User: What is the target?

Advisor: It is an antibiotic biosynthesis monooxygenase from Microbacteriaceae, possibly just one domain of it. The binder is a nanobody.

User: Here are the sequences.

Target: MIVITGGVAVSPDEVAAISAAAADFAAECRKEAGNIDYRLSWDISEPNRIVLNEAWDDVPSYDLHTTQPHVAAWTTLIAAASLEAPAFTKYTATPYTP

Starting nanobody: EVQLVESGGGTVQPGGSLRLSCEVSGTDIDQYIVGWDRQAPGKQRELVATIITKHRIEYADSVKGRFAISRDKDKNTVYLEMNNLKPEDTAVYYCDVEPFLLPGDPDSRSWGQGTQVTVSS

Structure prediction before any mutation:
């Protein structure tokens, strides 16, 4: 499975508007084929940093996700609010089962 | 498919000015980190200027204060205003775009064909 973690700092005055749009966007992502989970959160220690955690069945499912219209719309919104380039790390992962 | 067309290059004397344009088609540039790179003969390609966000624009130290990057959403175009040009600015200049949510992936970047800038007496 593919796991992506990361985030970006946004303008503090955009946090409320971003929160509403982020909730709708994450819900739409969780409906996509091959999505395991898609979560957007605010960092408690840095309240204007939006944090992303997502998981996908495989590379093709993730690649298809990156082409969706709701991803393009979200990208436009978050790019306009961001103070920096986002930083993401992608993992090929297997669930840990002790 | 994202396509990039650079223009505005040419030959100028030292101290001269040029304005480069990059017309982007197939996408909306507001979804991208946009920039200009350059490559002189026998040199490695180097970053010149980048609009990461409207709040963060970065320049190479060698061009800071002389070059200005901008973009026009309505024309879907990226510009590089180059002033006080020096012989060391001679290079092929490339426009580049990188999806905002896929930064650092070399396969996600798109490059134009380049436009030649020559600064000579």
């Amino acid at each position: 499975m593919i796991v992506i973690t990361g985030g970006v700092a946004v303008s503090p005055d955009e946090v409320a508007a971003i929160s509403a749009a982020a909730a709708d966007f994450a819900a739409e992502c969780r409906k996509e084929a091959g999505n395991i989970d898609y979560r957007l959160s605010w960092d408690i220690s840095e309240p204007n940093r939006i944090v992303l955690n997502e998981a996908w069945d495989d590379v093709p499912s993730y690649d298809l996700h990156t082409t969706q219209p709701h991803v393009a719309a979200w990208t436009t919104l978050i790019a306009a609010a961001s103070l920096e380039a986002p930083a993401f790390t992608k993992y090929t992962a297997t669930p840990y089962t002790p | 498919e994202v396509q990039l067309v650079e223009s505005g290059g040419g030959t100028v004397q030292p101290g001269g000015s040029l304005r480069l344009s990059c017309e982007v088609s197939g996408t909306d540039i507001d979804q991208y980190i946009v920039g200009w790179d350059r490559q002189a003969p026998g040199k490695q390609r180097e970053l010149v200027a980048t609009i990461i966000t409207k709040h963060r624009i970065e320049y190479a130290d060698s061009v800071k204060g002389r070059f200005a990057i901008s973009r026009d959403k309505d024309k879907n175009t990226v510009y590089l205003e180059m002033n006080n040009l020096k012989p060391e600015d001679t290079a092929v200049y490339y426009c580049d775009v990188e999806p905002f949510l896929l930064p650092g992936d070399p396969d996600s970047r798109s490059w134009g064909q380049g436009t030649q800038v020559t600064v000579s007496s």

Where is the site?

Advisor: The nanobody's three CDR loops meet the target helix carrying Ala72 to Ala81, the following Ser82 to Pro86 loop, and nearby Ser11 and Phe88. Numbering is sequential along each chain, with no antibody scheme. All structures and binding effects here are computed, not measured. Each mutant is made from, and compared with, the best design so far: the incumbent.

User: Binder Gln31 in CDR1 rests on target Ala72 and Thr75. Thr53 in CDR2 hydrogen-bonds to the target's Ser82 backbone and packs against Ser82 and Glu84. What do Gln31Leu and Thr53Arg do together?

Advisor: They bring a large predicted loss, with no reliable bound arrangement. Arginine may be too long for the threonine's niche, but neither mutation can be singled out.

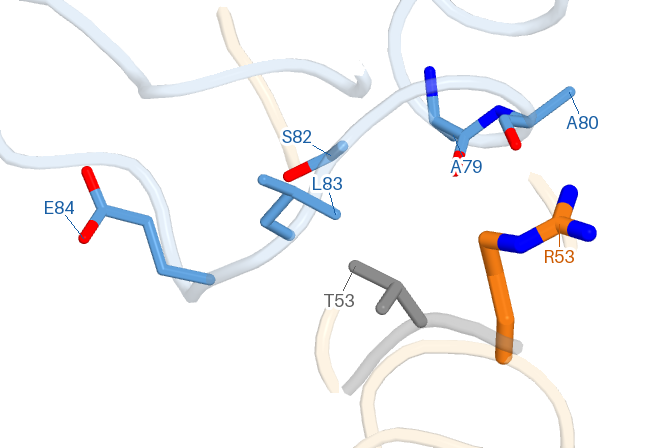
Thr53Arg near target Ser82, Leu83 and Glu84, with the old side chain gray, the new one orange and target residues blue. These views use one predicted model apiece and draw its polar contacts as dashes; the text follows the consensus of the predictions, so the two can differ.

User: Binder His55 in CDR2 hydrogen-bonds to target Ser11 and touches Leu83. What about His55Phe?

Advisor: Predicted affinity is higher, making this the incumbent. Phenylalanine lies against both residues, and binder Gln31 picks up target Thr76. A larger nonpolar ring beside the leucine apparently outweighs the lost hydrogen bond.

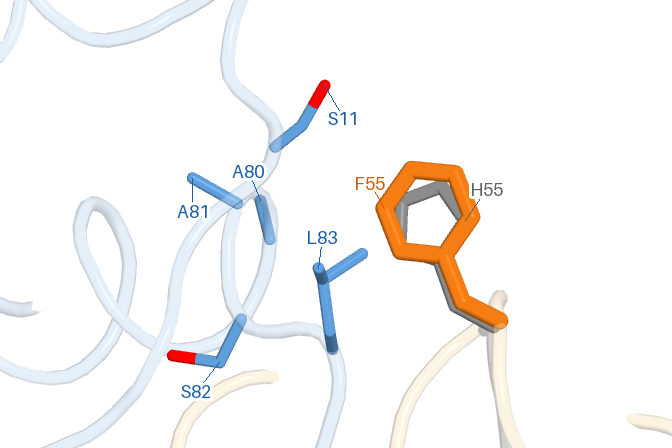
His55Phe with target Ser11 and Leu83.

User: And Phe55Arg, replacing that ring against target Ser11 and Leu83?

Advisor: The modelled interface deteriorates, so Phe55 stays. Arginine hydrogen-bonds to the target's Ala80 backbone and touches Ala81 and Leu83, but leaves Ser11. A flexible, charged chain probably covers this patch less well.

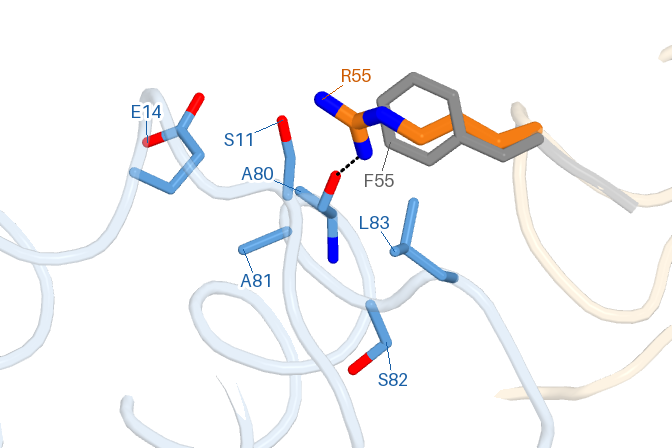
Phe55Arg with target Ser11, Ala80, Ala81 and Leu83.

User: Binder Thr53 sits on target Ser82 and Glu84, while Phe100 in CDR3 contacts target Ile78, Ala79, Ser82 and Pro86. How does Thr53Met with Phe100Val fare?

Advisor: It is far inferior by the score, and its placement is uncertain. Losing both a hydroxyl and a broad ring could matter, though this mutant cannot separate them.

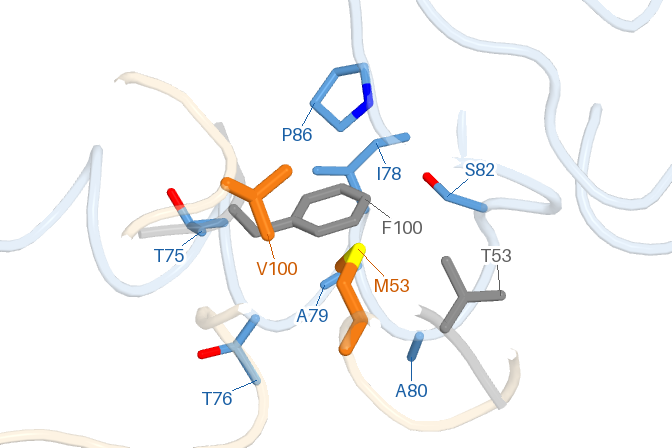
Phe100Val and Thr53Met, overlaid on the incumbent's pose, near target Ile78, Ala79, Ser82 and Pro86.

User: Binder Asp30 in CDR1 grazes target Thr75, Thr76 and Ala79. What does Asp30Glu do?

Advisor: Predicted affinity is about the same, and the incumbent stands. Glutamate only brushes target Thr76 and Ala79, so the longer acid seems to find no useful partner.

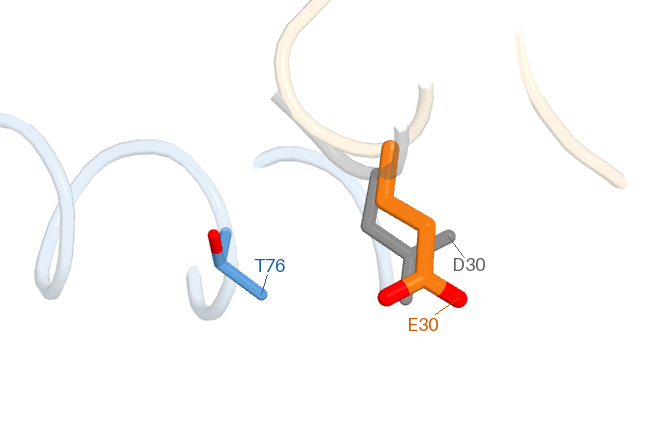
Asp30Glu beside target Thr76.

User: What about Asp28Thr, where the CDR1 aspartate lightly touches target Thr76?

Advisor: The modelled interface is comparable, and the mutation is not kept. Threonine makes no lasting contact, and binder Gln31 loses target Thr76. This edge position appears to contribute little.

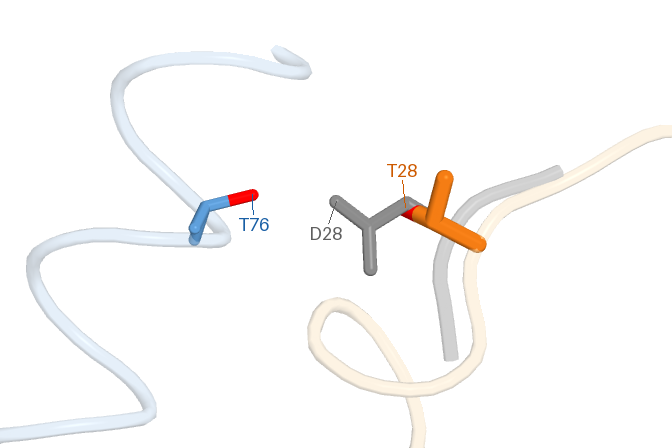
Asp28Thr beside target Thr76.

User: What does Thr53Met do alone, given the threonine's hydrogen bond to target Ser82 and packing on Glu84?

Advisor: It is predicted to weaken binding sharply, leaving no dependable pose. This mutation could therefore account for the loss seen when paired with Phe100Val. Like arginine, methionine is longer and lacks a hydroxyl, suggesting that the target loop needs a short hydrogen-bonding partner.

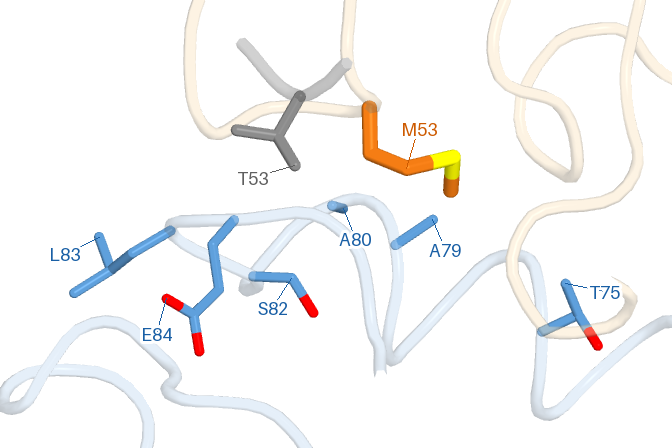
Thr53Met, overlaid on the incumbent's pose, near target Ser82, Leu83 and Glu84.

User: In CDR1, Asp30 skims the target helix and Ile33 just reaches target Ala85. How about Asp30Tyr with Ile33Ser?

Advisor: Predicted affinity is lower, so both are dropped. Tyrosine merely brushes target Thr76 and Ala79, and serine has no stable contact. Such faint contacts explain little; removing isoleucine might loosen the binder's own loop, but neither mutation is isolated.

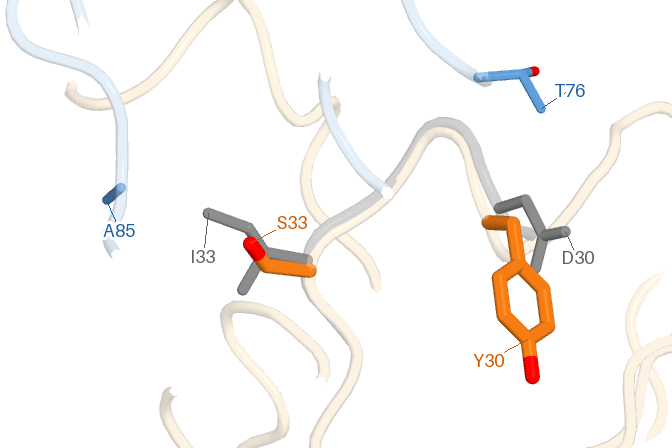
Asp30Tyr and Ile33Ser with target Thr76 and Ala85.

User: Binder Lys54 in CDR2 is in marginal contact with target Ala80. What does Lys54Arg do?

Advisor: It gives a predicted gain and joins the incumbent. Arginine forms a salt bridge with target Glu14 and a hydrogen bond to the Ala80 backbone. The charge is unchanged, so the benefit probably comes from a longer, forked side chain that engages both partners.

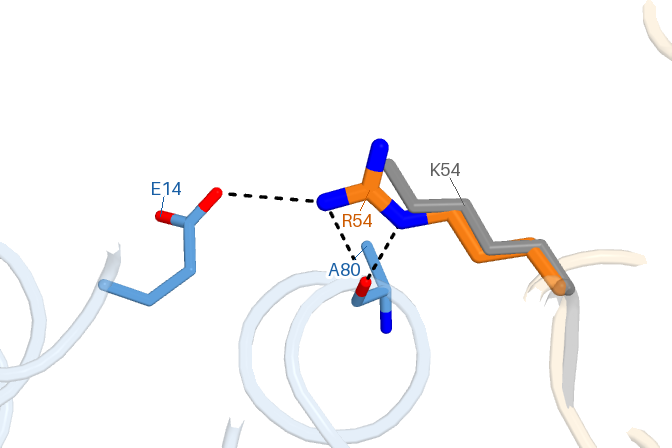
Lys54Arg with target Glu14 and Ala80.

User: Binder Phe100 lies against target Ile78, Ala79, Ser82 and Pro86. What about Phe100Tyr?

Advisor: The modelled interface deteriorates greatly, and phenylalanine remains. Tyrosine hydrogen-bonds to target Ser82 and the Glu84 backbone and still touches Ala79 and Pro86, but loses Ile78. Accommodating the hydroxyl may shift the ring from its nonpolar seat, at a cost the new bonds do not repay.

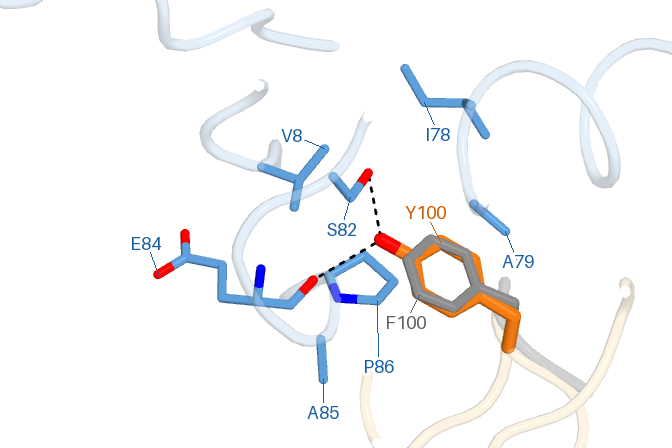
Phe100Tyr with target Ile78, Ala79, Ser82, Glu84 and Pro86.

User: Binder Asp30 grazes target Thr76 and Ala79, and Pro99 in CDR3 has no consistent target contact. What about Asp30Gln with Pro99Ala?

Advisor: The mutant is superior by the score, and both mutations carry forward. Glutamine packs against target Thr76, while alanine stays out of contact. Binder Leu102 now meets target Thr66, and binder Pro103 meets target Phe88. A neutral side chain may suit the helix, or removing proline may let CDR3 settle; the credit cannot be divided.

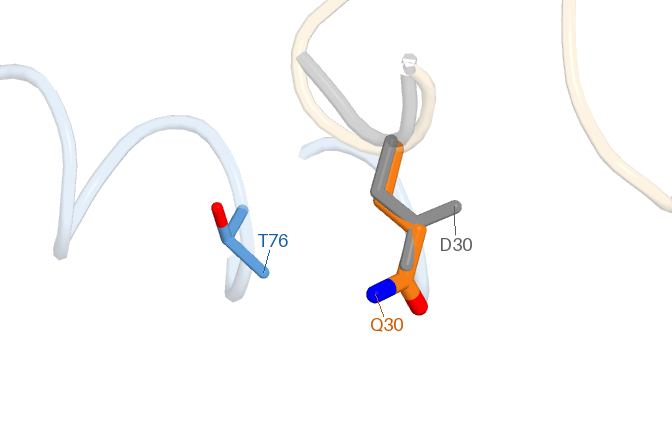
Asp30Gln beside target Thr76.

User: With binder Pro103 now resting on target Phe88, what does Pro103Ile do?

Advisor: The modelled interface improves, giving a new incumbent. Isoleucine sits against target Ala85 and Pro86 instead, and binder Asp105 gains a salt bridge to target Lys90. The branched side chain plausibly suits these nonpolar residues, while a freer backbone may help position the aspartate.

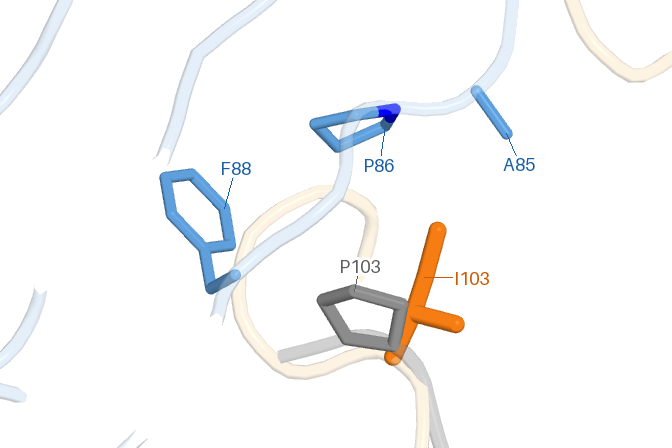
Pro103Ile with target Ala85, Pro86 and Phe88.

User: Binder Phe55 covers target Ser11 and Leu83, and Leu101 in CDR3 contacts target Thr75, Ile78 and Phe88. How does Phe55Ile with Leu101Asp fare?

Advisor: Predicted affinity is much lower, with no trustworthy docking arrangement, so neither is kept. Burying a charge among largely nonpolar residues is likely costly, but the ring at 55 disappears too, so the cause is unresolved.

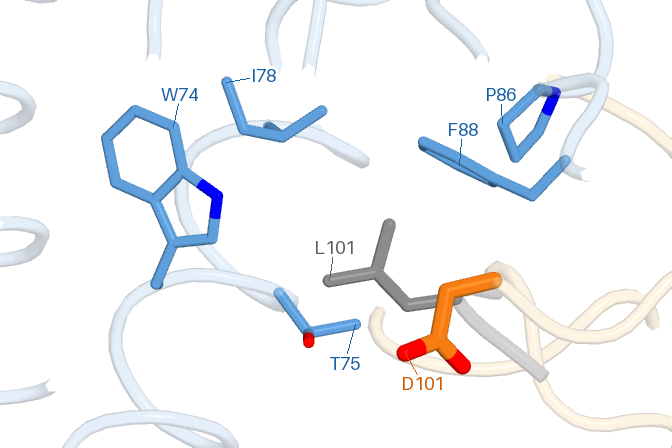
Leu101Asp near target Thr75, Ile78 and Phe88.

User: Binder Asp105 in CDR3 pairs with target Lys90. What about Asp105Ile?

Advisor: This is a predicted loss, and aspartate stays. Isoleucine touches target Tyr62 and Lys90, but that packing apparently cannot replace the salt bridge.

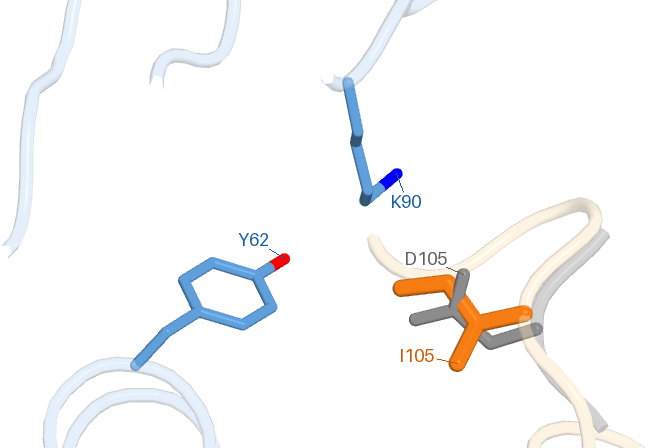
Asp105Ile with target Tyr62 and Lys90.

User: Consider Phe55Tyr with Phe100Ile. The first ring contacts target Ser11 and Leu83; the second, target Ile78, Ala79, Ser82 and Pro86.

Advisor: The pair is inferior by the score and is not adopted. Tyrosine keeps both contacts and adds target Ala81, while isoleucine touches only target Thr75 and Pro86. Binder Leu101 shifts from target Thr75 and Ile78 to Thr66 and Val71, and binder Ile52 loses target Glu84. This suggests that a smaller residue at 100 unsettles CDR3, though tyrosine's share is unknown.

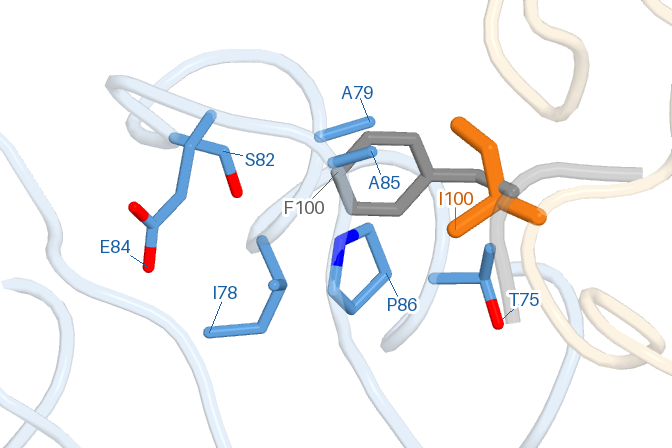
Phe100Ile with target Thr75, Ile78, Ala79, Ser82 and Pro86.

User: What does Phe55Ile do alone, replacing the ring on target Ser11 and Leu83?

Advisor: It is predicted to weaken binding greatly, so the incumbent holds. Isoleucine retains only target Leu83. Binder Thr53 gains Leu83 contact but loses its hydrogen bond to target Ser82, binder Arg54 loses its bridge to target Glu14, and binder Ile52 leaves target Glu84. A flat ring seems to position all of CDR2 in a way hydrophobicity alone cannot. The earlier paired loss therefore says little about Leu101Asp.

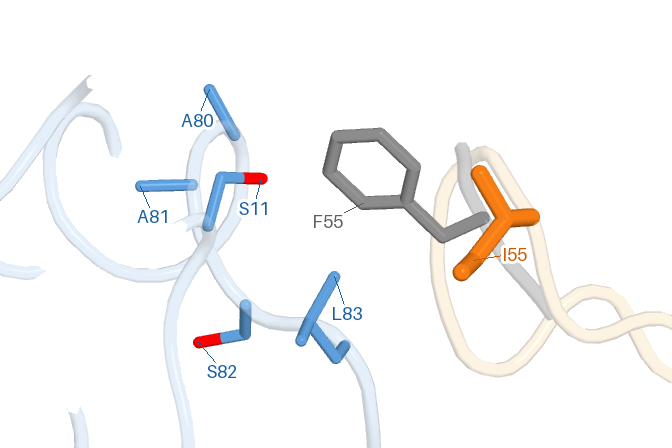
Phe55Ile with target Ser11, Ser82 and Leu83.

User: Which design is best overall?

Advisor: The one carrying Asp30Gln, Lys54Arg, His55Phe, Pro99Ala and Pro103Ile. Its predicted affinity is far higher than the starting nanobody's, and its interface is modelled with confidence.

Final nanobody: EVQLVESGGGTVQPGGSLRLSCEVSGTDIQQYIVGWDRQAPGKQRELVATIITRFRIEYADSVKGRFAISRDKDKNTVYLEMNNLKPEDTAVYYCDVEAFLLIGDPDSRSWGQGTQVTVSS

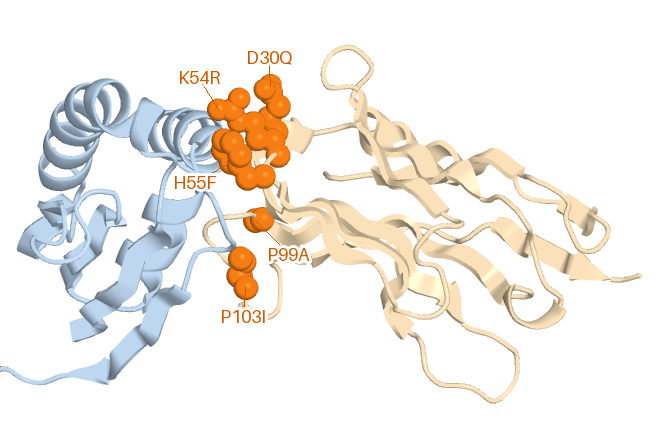
The whole final complex, with the target pale blue, the binder pale orange and side chains differing from the start as orange spheres.

User: What does this target want from a binder?

Advisor: In CDR2, the predictions favor a short hydroxyl side chain at 53 for the target's Ser82 backbone, arginine at 54 for target Glu14 and Ala80, and phenylalanine at 55 over target Ser11 and Leu83. In CDR3, they favor phenylalanine at 100 against target Ile78 and Pro86, isoleucine at 103 against target Ala85 and Pro86, and an acid at 105 for target Lys90. Binder Ile52, Leu101 and Leu102 supply further nonpolar packing, though none is varied alone. CDR1 lines the target helix with Gln30 and Gln31, and Gln30 is supported only together with Ala99.

The predictions disfavor long side chains at binder position 53, isoleucine or arginine at 55, an added hydroxyl at 100, and trading the charge at 105 for packing. Extra hydrogen bonds appear to help only when the existing fit is preserved.